# Shaping an antibody against a putative quinol monooxygenase

The target is a putative quinol monooxygenase from *Mangrovibacterium*, possibly a single domain of it. The binder is an antibody Fv, numbered sequentially along each chain. Every structure and binding effect here is computed, and none has been measured.

Target sequence: MINVIATFAVLKEQTDCFLELAEELVNETVKEAGCIEYELIRDQDSRSVFIMVEKWESKEHLDSHSNSDHFRRIIPQISKLVEQEITVRVCNKVF

Starting design: VH: QVQLVESGGGVVQPGRSLRLSCAASGFTLSKYLMHWVRQTTGKGLEWVAIIIDNDIFTYYADSVKGRLTISRDNSKNTLYLQMNSLRVEDTALYYCARDFLDDDYTGMAFDIWGQGTMVTVSS VL: DIQMTQSPSTLSASVGDRVTITCRASQSINTGVAWYQQKPGKAPNLLIYKASTLQSGVPSRFSGSGSGTEFTLTISSLQPDDFATYYCQQETINLTFGQGTRVEIK

Co-folded model of the target and the binder:
């Protein structure tokens, strides 16, 4: 089981565009084999900061996601809407 | 002055490897999505690979997946294409290209291109 | 994968003519089309993005239109400098290029 945290510091004027793309990404990703959890959450204080909270059955399923048609199409577009690099942490569950 | 200069092309036999370099000047490479695009007389322009500005996400055309690897060294402001297991159909003029940035534009178009470096794969 | 089909493959025209090149996408791509000009021995040059937005520094005789699956590049009054090959490119899915249209000056 693989846990992933991806953080998006979105340009303030681009949050609506980001949310449209992110919603499409979530809707397609939850259909994928091995996707246990794929939810976008928003920082309460820094309203332009968003976090994708993900859970995958295996590394192989995560790799398939990263190479999916919807991910390949959407993530480059999202990368143009952030003020700093997208950060990704791939984690193992401890407890 | 914004410029991209490719190098490292040459003539090689099938199954061999080459590494292409693309030196950027006049802009910071790490702030842009960067691509390789190739051109042949028979097939025209073909997108090859993309690297996103965090270097975590790289993607490839199906024709080169598993054989070519895009990377960059931000300290040298240089983009690379590692080409392994080369085939005759990889023969092309290889361009590096800068993804265009504009307000409210999320599409991928290429505003700066190098002059290209020629790769010839023949027995 | 989305296929981009250009027409015509070759076009002969005189200086001053209005020239129209079309590009058809195999499925809807909204306005996600870029157009490039390429002269012999040179890299492609971005003319238009988002189907109709003119890149900075491109002469106003160039224009683009269309949405969905049908797109056009128009040169309102052809000049000697416009002898080149033109490519359309879809901007969001697999970044596929059209086969090109070669414009020859009579």

The heavy chain makes most of the contact. Its CDR-H2 loop lays Ile52, Ile56 and Phe57 across target Phe71, Ile75, Pro76 and Val88. In CDR-H3, Asp99 forms a salt bridge with target Lys80, which also hydrogen-bonds to the loop's backbone. Light Ile93 rests against target Arg73. This is our first working design.

## 1. Heavy I56T and F57Y

What happens when heavy I56T and F57Y bring hydroxyl groups into CDR-H2? Predicted binding is essentially unchanged. Tyr57 keeps the aromatic contact with target Phe71 and Ile75. The more polar Thr56 lets go of target Val88, while heavy Leu33 reaches target Lys80. The starting design stays.

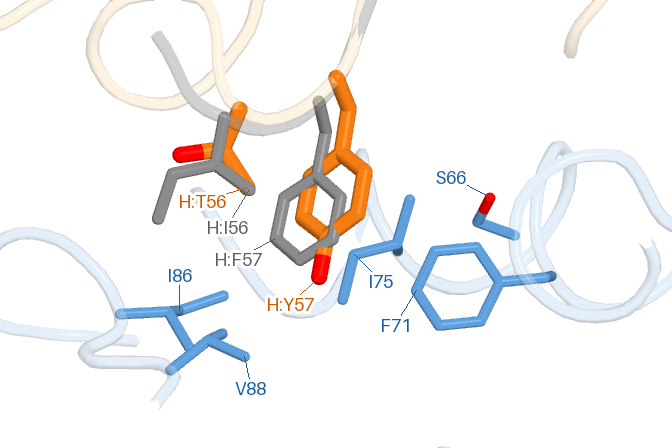
Heavy F57Y and I56T near target Phe71, Ile75 and Val88, with old side chains gray, new ones orange and target residues blue. The close-ups each come from a single predicted structure, whose polar contacts are dashed; some don't hold up in repeat predictions, and the text doesn't count them.

## 2. Heavy D53A and F57Y

Suppose heavy F57Y is paired with D53A instead? This ranks higher and becomes the working design. Tyr57 sits as it did in design 1. Heavy Asp53 only grazed target Ser79 and Glu85, and alanine still grazes Glu85. Removing a negative charge near a glutamate plausibly helps, though neither substitution is tested alone.

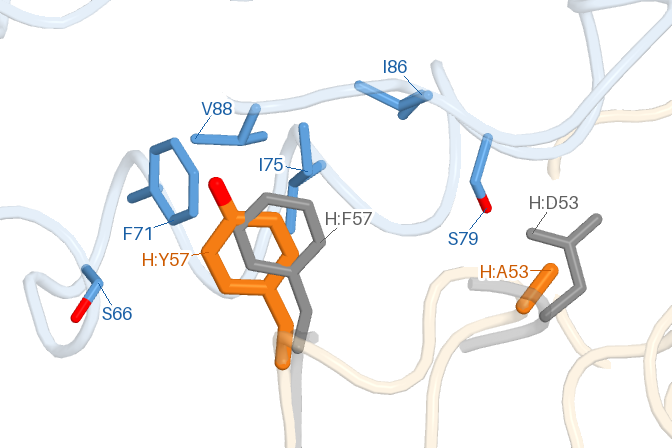
Heavy F57Y and D53A with target Phe71, Ile75, Ser79 and Val88.

## 3. Heavy F100L and Y105P

How does CDR-H3 take losing its aromatic rings at heavy F100L and Y105P? The pair is computed to be unfavorable. Leu100 preserves the backbone hydrogen bond to target Lys80. Tyr105 merely brushed that lysine, whereas proline settles against target Cys17, Gln77 and Leu81. However, hydrogen bonds from heavy Asn54 to target Ile86 and heavy Asp104 to target Gln14 disappear.

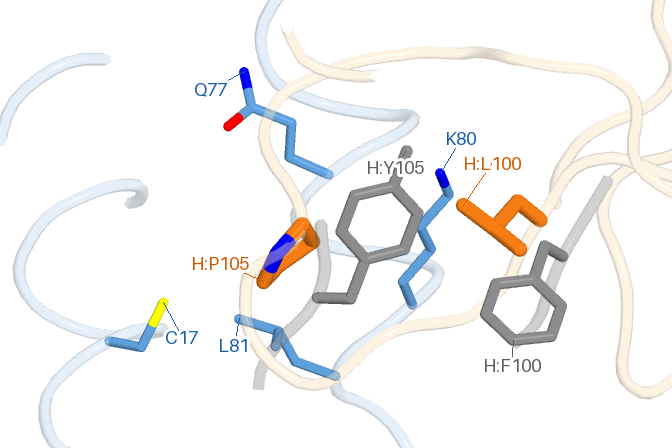
Heavy Y105P and F100L beside target Cys17, Gln77, Lys80 and Leu81.

## 4. Heavy N54G and Y105P

What if heavy Y105P comes with N54G, in CDR-H2? The design ranks lower. Proline finds the same site, but heavy Asp104 and Thr106 lose their hydrogen bonds to the target. Asn54 lay against target Glu85 and bonded to Ile86's backbone, while glycine offers only a backbone bond to Glu85. Design 2 remains the working design.

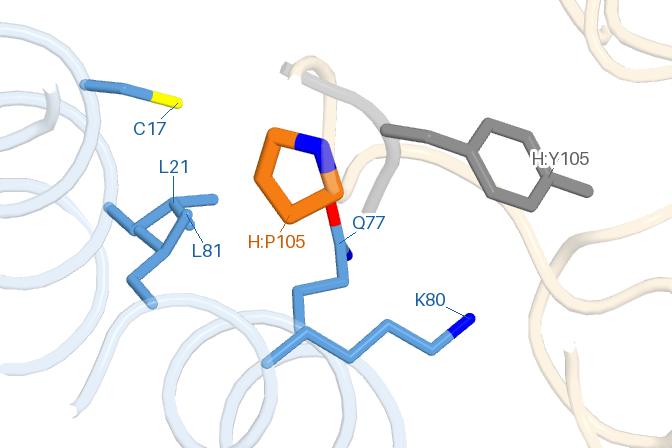
Heavy Y105P among target Cys17, Leu21, Gln77 and Leu81.

## 5. Heavy Y105P and light G32L

And heavy Y105P together with light G32L, in CDR-L1? Predicted binding is greatly improved, and both substitutions carry forward. Pro105 again meets target Cys17, Gln77 and Leu81, a largely nonpolar site suited to its compact ring. Target Glu85 gains a salt bridge from heavy framework Arg72 and hydrogen bonds from heavy Asn74 and the Asn54 backbone, although the bonds lost in design 3 go here too.

Light residue 32 makes no lasting target contact before or after, so any effect is presumably indirect. Since proline also appears in two lower-ranked designs, its contacts alone cannot explain the gain.

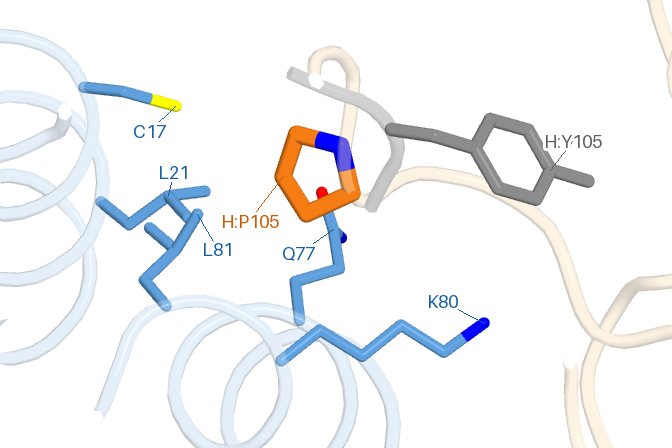
Heavy Y105P with target Cys17, Gln77, Lys80 and Leu81.

## 6. Heavy S30Q and P105F

What do the larger side chains of heavy S30Q and P105F do? They rank far worse. In CDR-H1, residue 30 only skims target Glu85 either way. Phe105 leaves the proline's site and just brushes target Lys80, as tyrosine did, and heavy Asp103 loses its backbone bond to target Gln14. An aromatic ring seems to fit this site poorly.

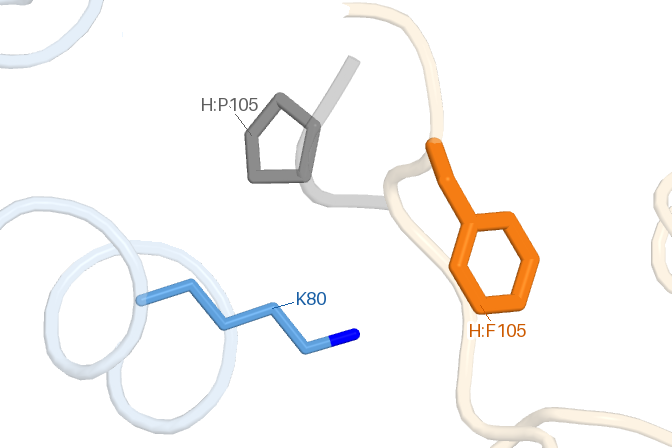
Heavy P105F near target Lys80, with the old binder laid onto the new pose.

## 7. Heavy K31R and I56V, light I93L

Do the conservative substitutions heavy K31R, heavy I56V and light I93L matter? Together they are predicted to be helpful, giving a new working design. Lys31 hardly reached target Glu83. Arginine, longer and richer in hydrogen-bond donors, lies against it and bonds to the backbone of target Val82. Val56 holds target Val88, and light Leu93 keeps target Arg72 while releasing Arg73. Arg31 is a plausible contributor, but the credit cannot be divided.

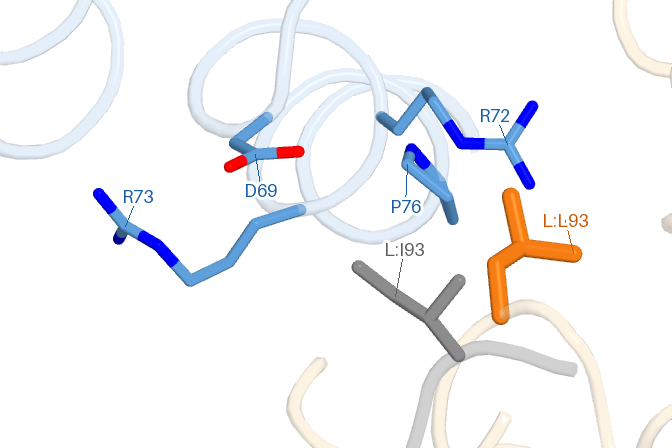
Light I93L beside target Asp69, Arg72, Arg73 and Pro76.

## 8. Heavy Y57D and F100L

How about heavy Y57D with F100L? Predicted binding is sharply reduced. Tyr57 covered target Phe71, Ile75 and Val88, whereas short, charged aspartate scarcely reaches this hydrophobic patch. Heavy Ile52 and Val56 also slip off target Ile75 and Val88, and residue 100 loses its backbone bond to target Lys80.

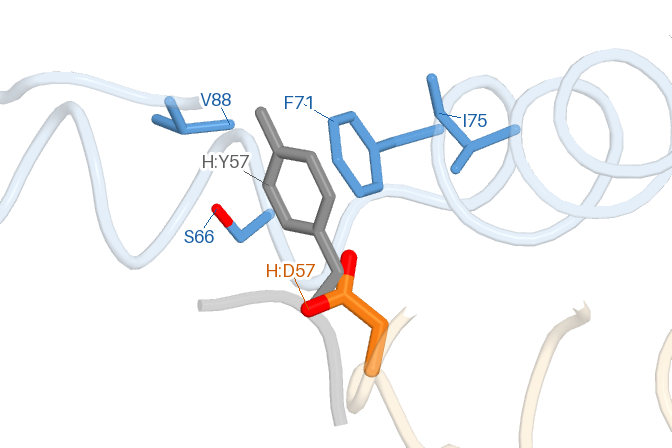
Heavy Y57D facing target Ser66, Phe71, Ile75 and Val88.

## 9. Heavy F100L and T106S, light V33L

Where does heavy F100L lead when joined by heavy T106S and light V33L? The set is predicted to be harmless, with no gain, so design 7 stays. Leu100 retains the backbone bond to target Lys80, which needs no aromatic ring. Ser106 skims target Gln77 as threonine did, and light residue 33 stays off the interface. This tolerance points to Y57D as the likelier problem in design 8.

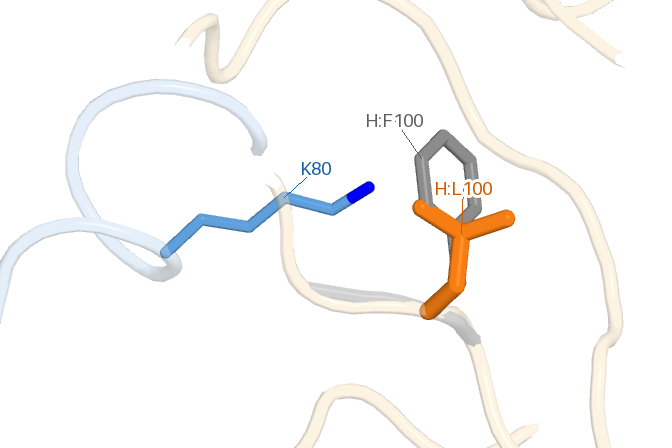
Heavy F100L next to target Lys80.

## 10. Heavy I52V and Y57K

What follows from a shorter side chain and a positive charge, heavy I52V and Y57K? The combination is computed to be strongly unfavorable. Val52 keeps target Pro76 but loses Ile75, and Lys57 retains only target Phe71. The salt bridge from heavy Arg72 to target Glu85 also breaks. Alongside design 8, this suggests that the patch prefers a broad ring at 57 to either charge.

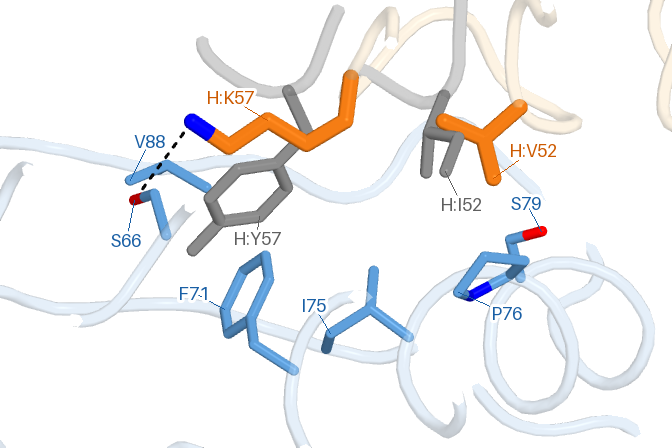
Heavy Y57K and I52V with target Phe71, Ile75, Pro76 and Val88.

## 11. Heavy D103N and P105L

How does CDR-H3 respond to heavy D103N and P105L? It yields a design that ranks lower. Asn103 lacks aspartate's backbone bond to target Gln14. Leu105 touches target Gln77, Lys80 and Leu81 but misses Cys17. Proline may supply a loop shape that a flexible hydrophobic residue cannot.

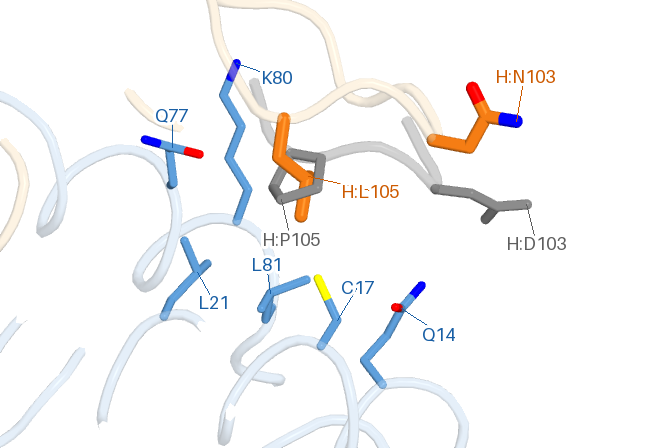
Heavy P105L and D103N near target Gln14, Cys17, Gln77 and Leu81.

## 12. Heavy D99T and D103S, light L93Q

What if neutral polar residues come in through heavy D99T, heavy D103S and light L93Q? This is predicted to be very harmful. Thr99 cannot keep the salt bridge to target Lys80, Ser103 gives up the backbone bond to target Gln14, and light Gln93 shifts from target Arg72 to Arg73. Heavy Asp102 takes over pairing with Lys80, apparently without making up the loss.

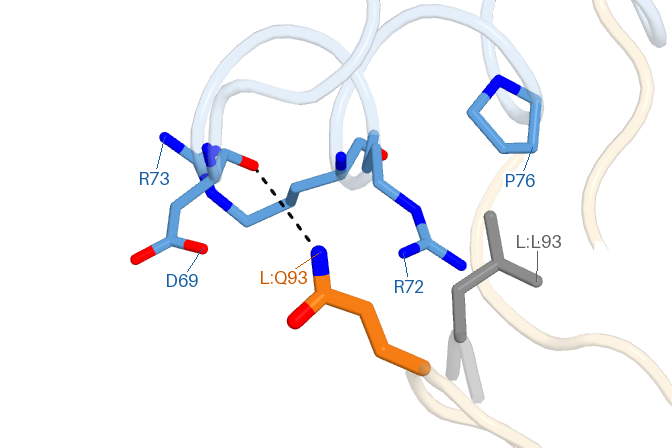
Light L93Q near target Arg72, Arg73 and Pro76.

## 13. Heavy A53N and D99N

How do the asparagines of heavy A53N and D99N fare? Predicted binding is reduced. Asn53 turns a glancing contact with target Ile86 into close packing and a hydrogen bond to its backbone. Asn99, however, has aspartate's shape without its charge, and the salt bridge to target Lys80 vanishes, as does heavy Phe100's backbone bond there. With design 12, this suggests the charge at 99 matters.

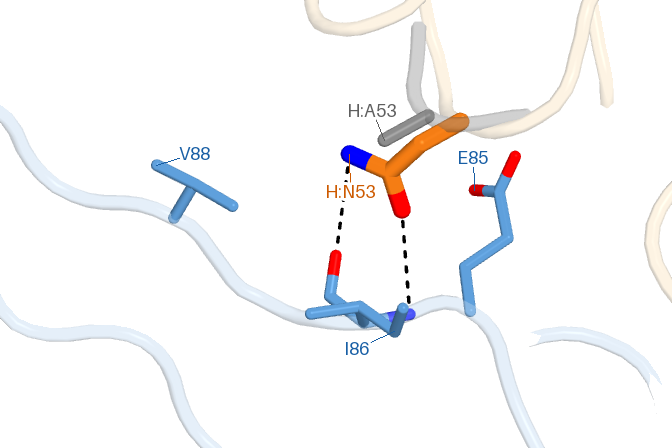
Heavy A53N beside target Glu85, Ile86 and Val88.

## 14. Heavy V56I and F100H, light N94R

What comes of heavy V56I and F100H with light N94R? The result ranks worse. Ile56 still meets target Val88, and His100 keeps the backbone bond to target Lys80. The clear change is in CDR-L3: light Asn94 hydrogen-bonded to target Arg72, while Arg94 sets a positive charge beside it. Repulsion is the likeliest explanation.

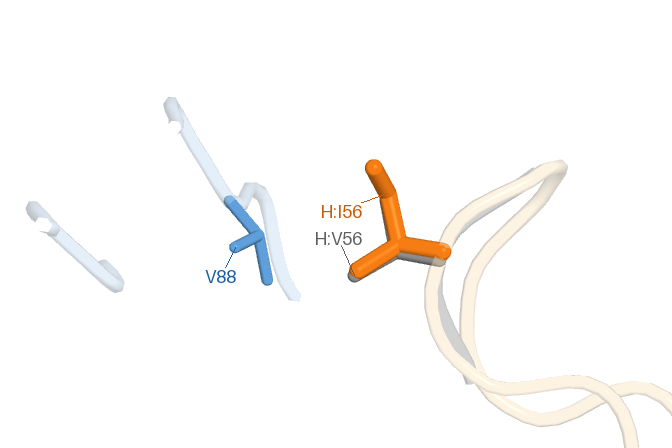
Heavy V56I against target Val88.

## 15. Heavy A53R, P105I and M108F

What does added bulk do, through heavy A53R, P105I and M108F? The design ranks far lower. Arg53 reaches the backbone of target Ser79 and Val82, but heavy Arg31, Ile52 and Val56 lose packing, perhaps crowded aside. Ile105 contacts target Lys80 and Leu81 but abandons Cys17 and Gln77. Phe108 rests on target Pro76 as methionine did.

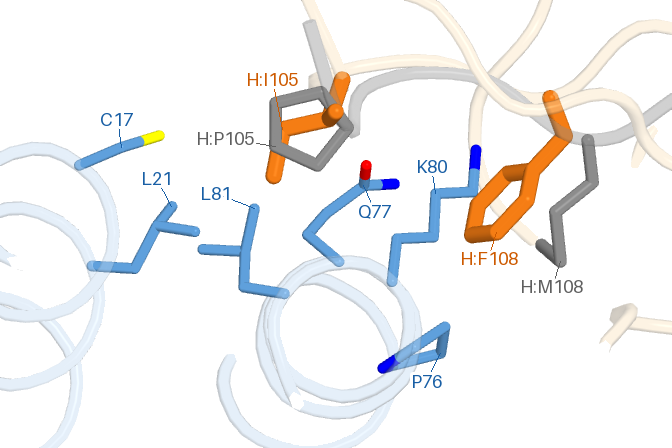
Heavy P105I and M108F with target Cys17, Pro76, Gln77 and Leu81.

## What this target wants

Design 7 is the best overall, ranking far above the start with a confidently predicted interface. It carries heavy K31R, D53A, I56V, F57Y and Y105P, plus light G32L and I93L.

Final design: VH: QVQLVESGGGVVQPGRSLRLSCAASGFTLSRYLMHWVRQTTGKGLEWVAIIIANDVYTYYADSVKGRLTISRDNSKNTLYLQMNSLRVEDTALYYCARDFLDDDPTGMAFDIWGQGTMVTVSS VL: DIQMTQSPSTLSASVGDRVTITCRASQSINTLVAWYQQKPGKAPNLLIYKASTLQSGVPSRFSGSGSGTEFTLTISSLQPDDFATYYCQQETLNLTFGQGTRVEIK

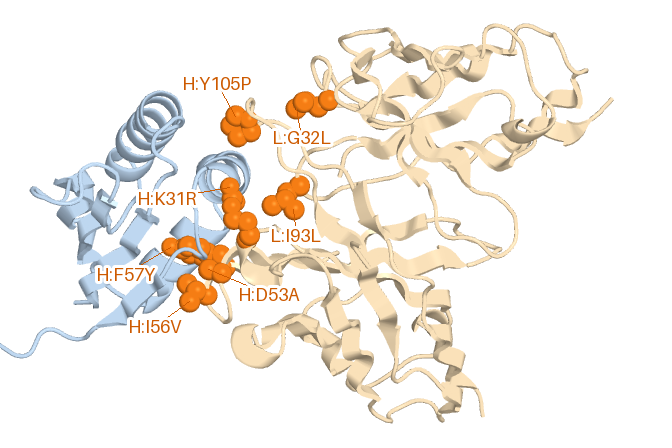
The final complex, target pale blue and binder pale orange, with side chains that differ from the start as orange spheres.

The predictions favor hydrophobic cover for target Phe71, Ile75, Pro76 and Val88: an aromatic ring at heavy 57, flanked by Ile52 and Val56. They favor proline at heavy 105 against target Cys17, Gln77 and Leu81, in the company of light Leu32.

Around these patches, the preferred designs match the target's charges. Heavy Asp99 pairs with target Lys80, heavy Arg31 and Arg72 meet the acidic loop holding target Glu83 and Glu85, and neutral light Asn94 bonds to target Arg72. Heavy 100 binds through its backbone and can tolerate leucine.

Most substitutions come in groups, so the cautions are inferences. The predictions disfavor charge at heavy 57, a neutral residue at heavy 99, replacements for heavy Pro105 or Asp103, residues larger than alanine at heavy 53, and a positive charge at light 94.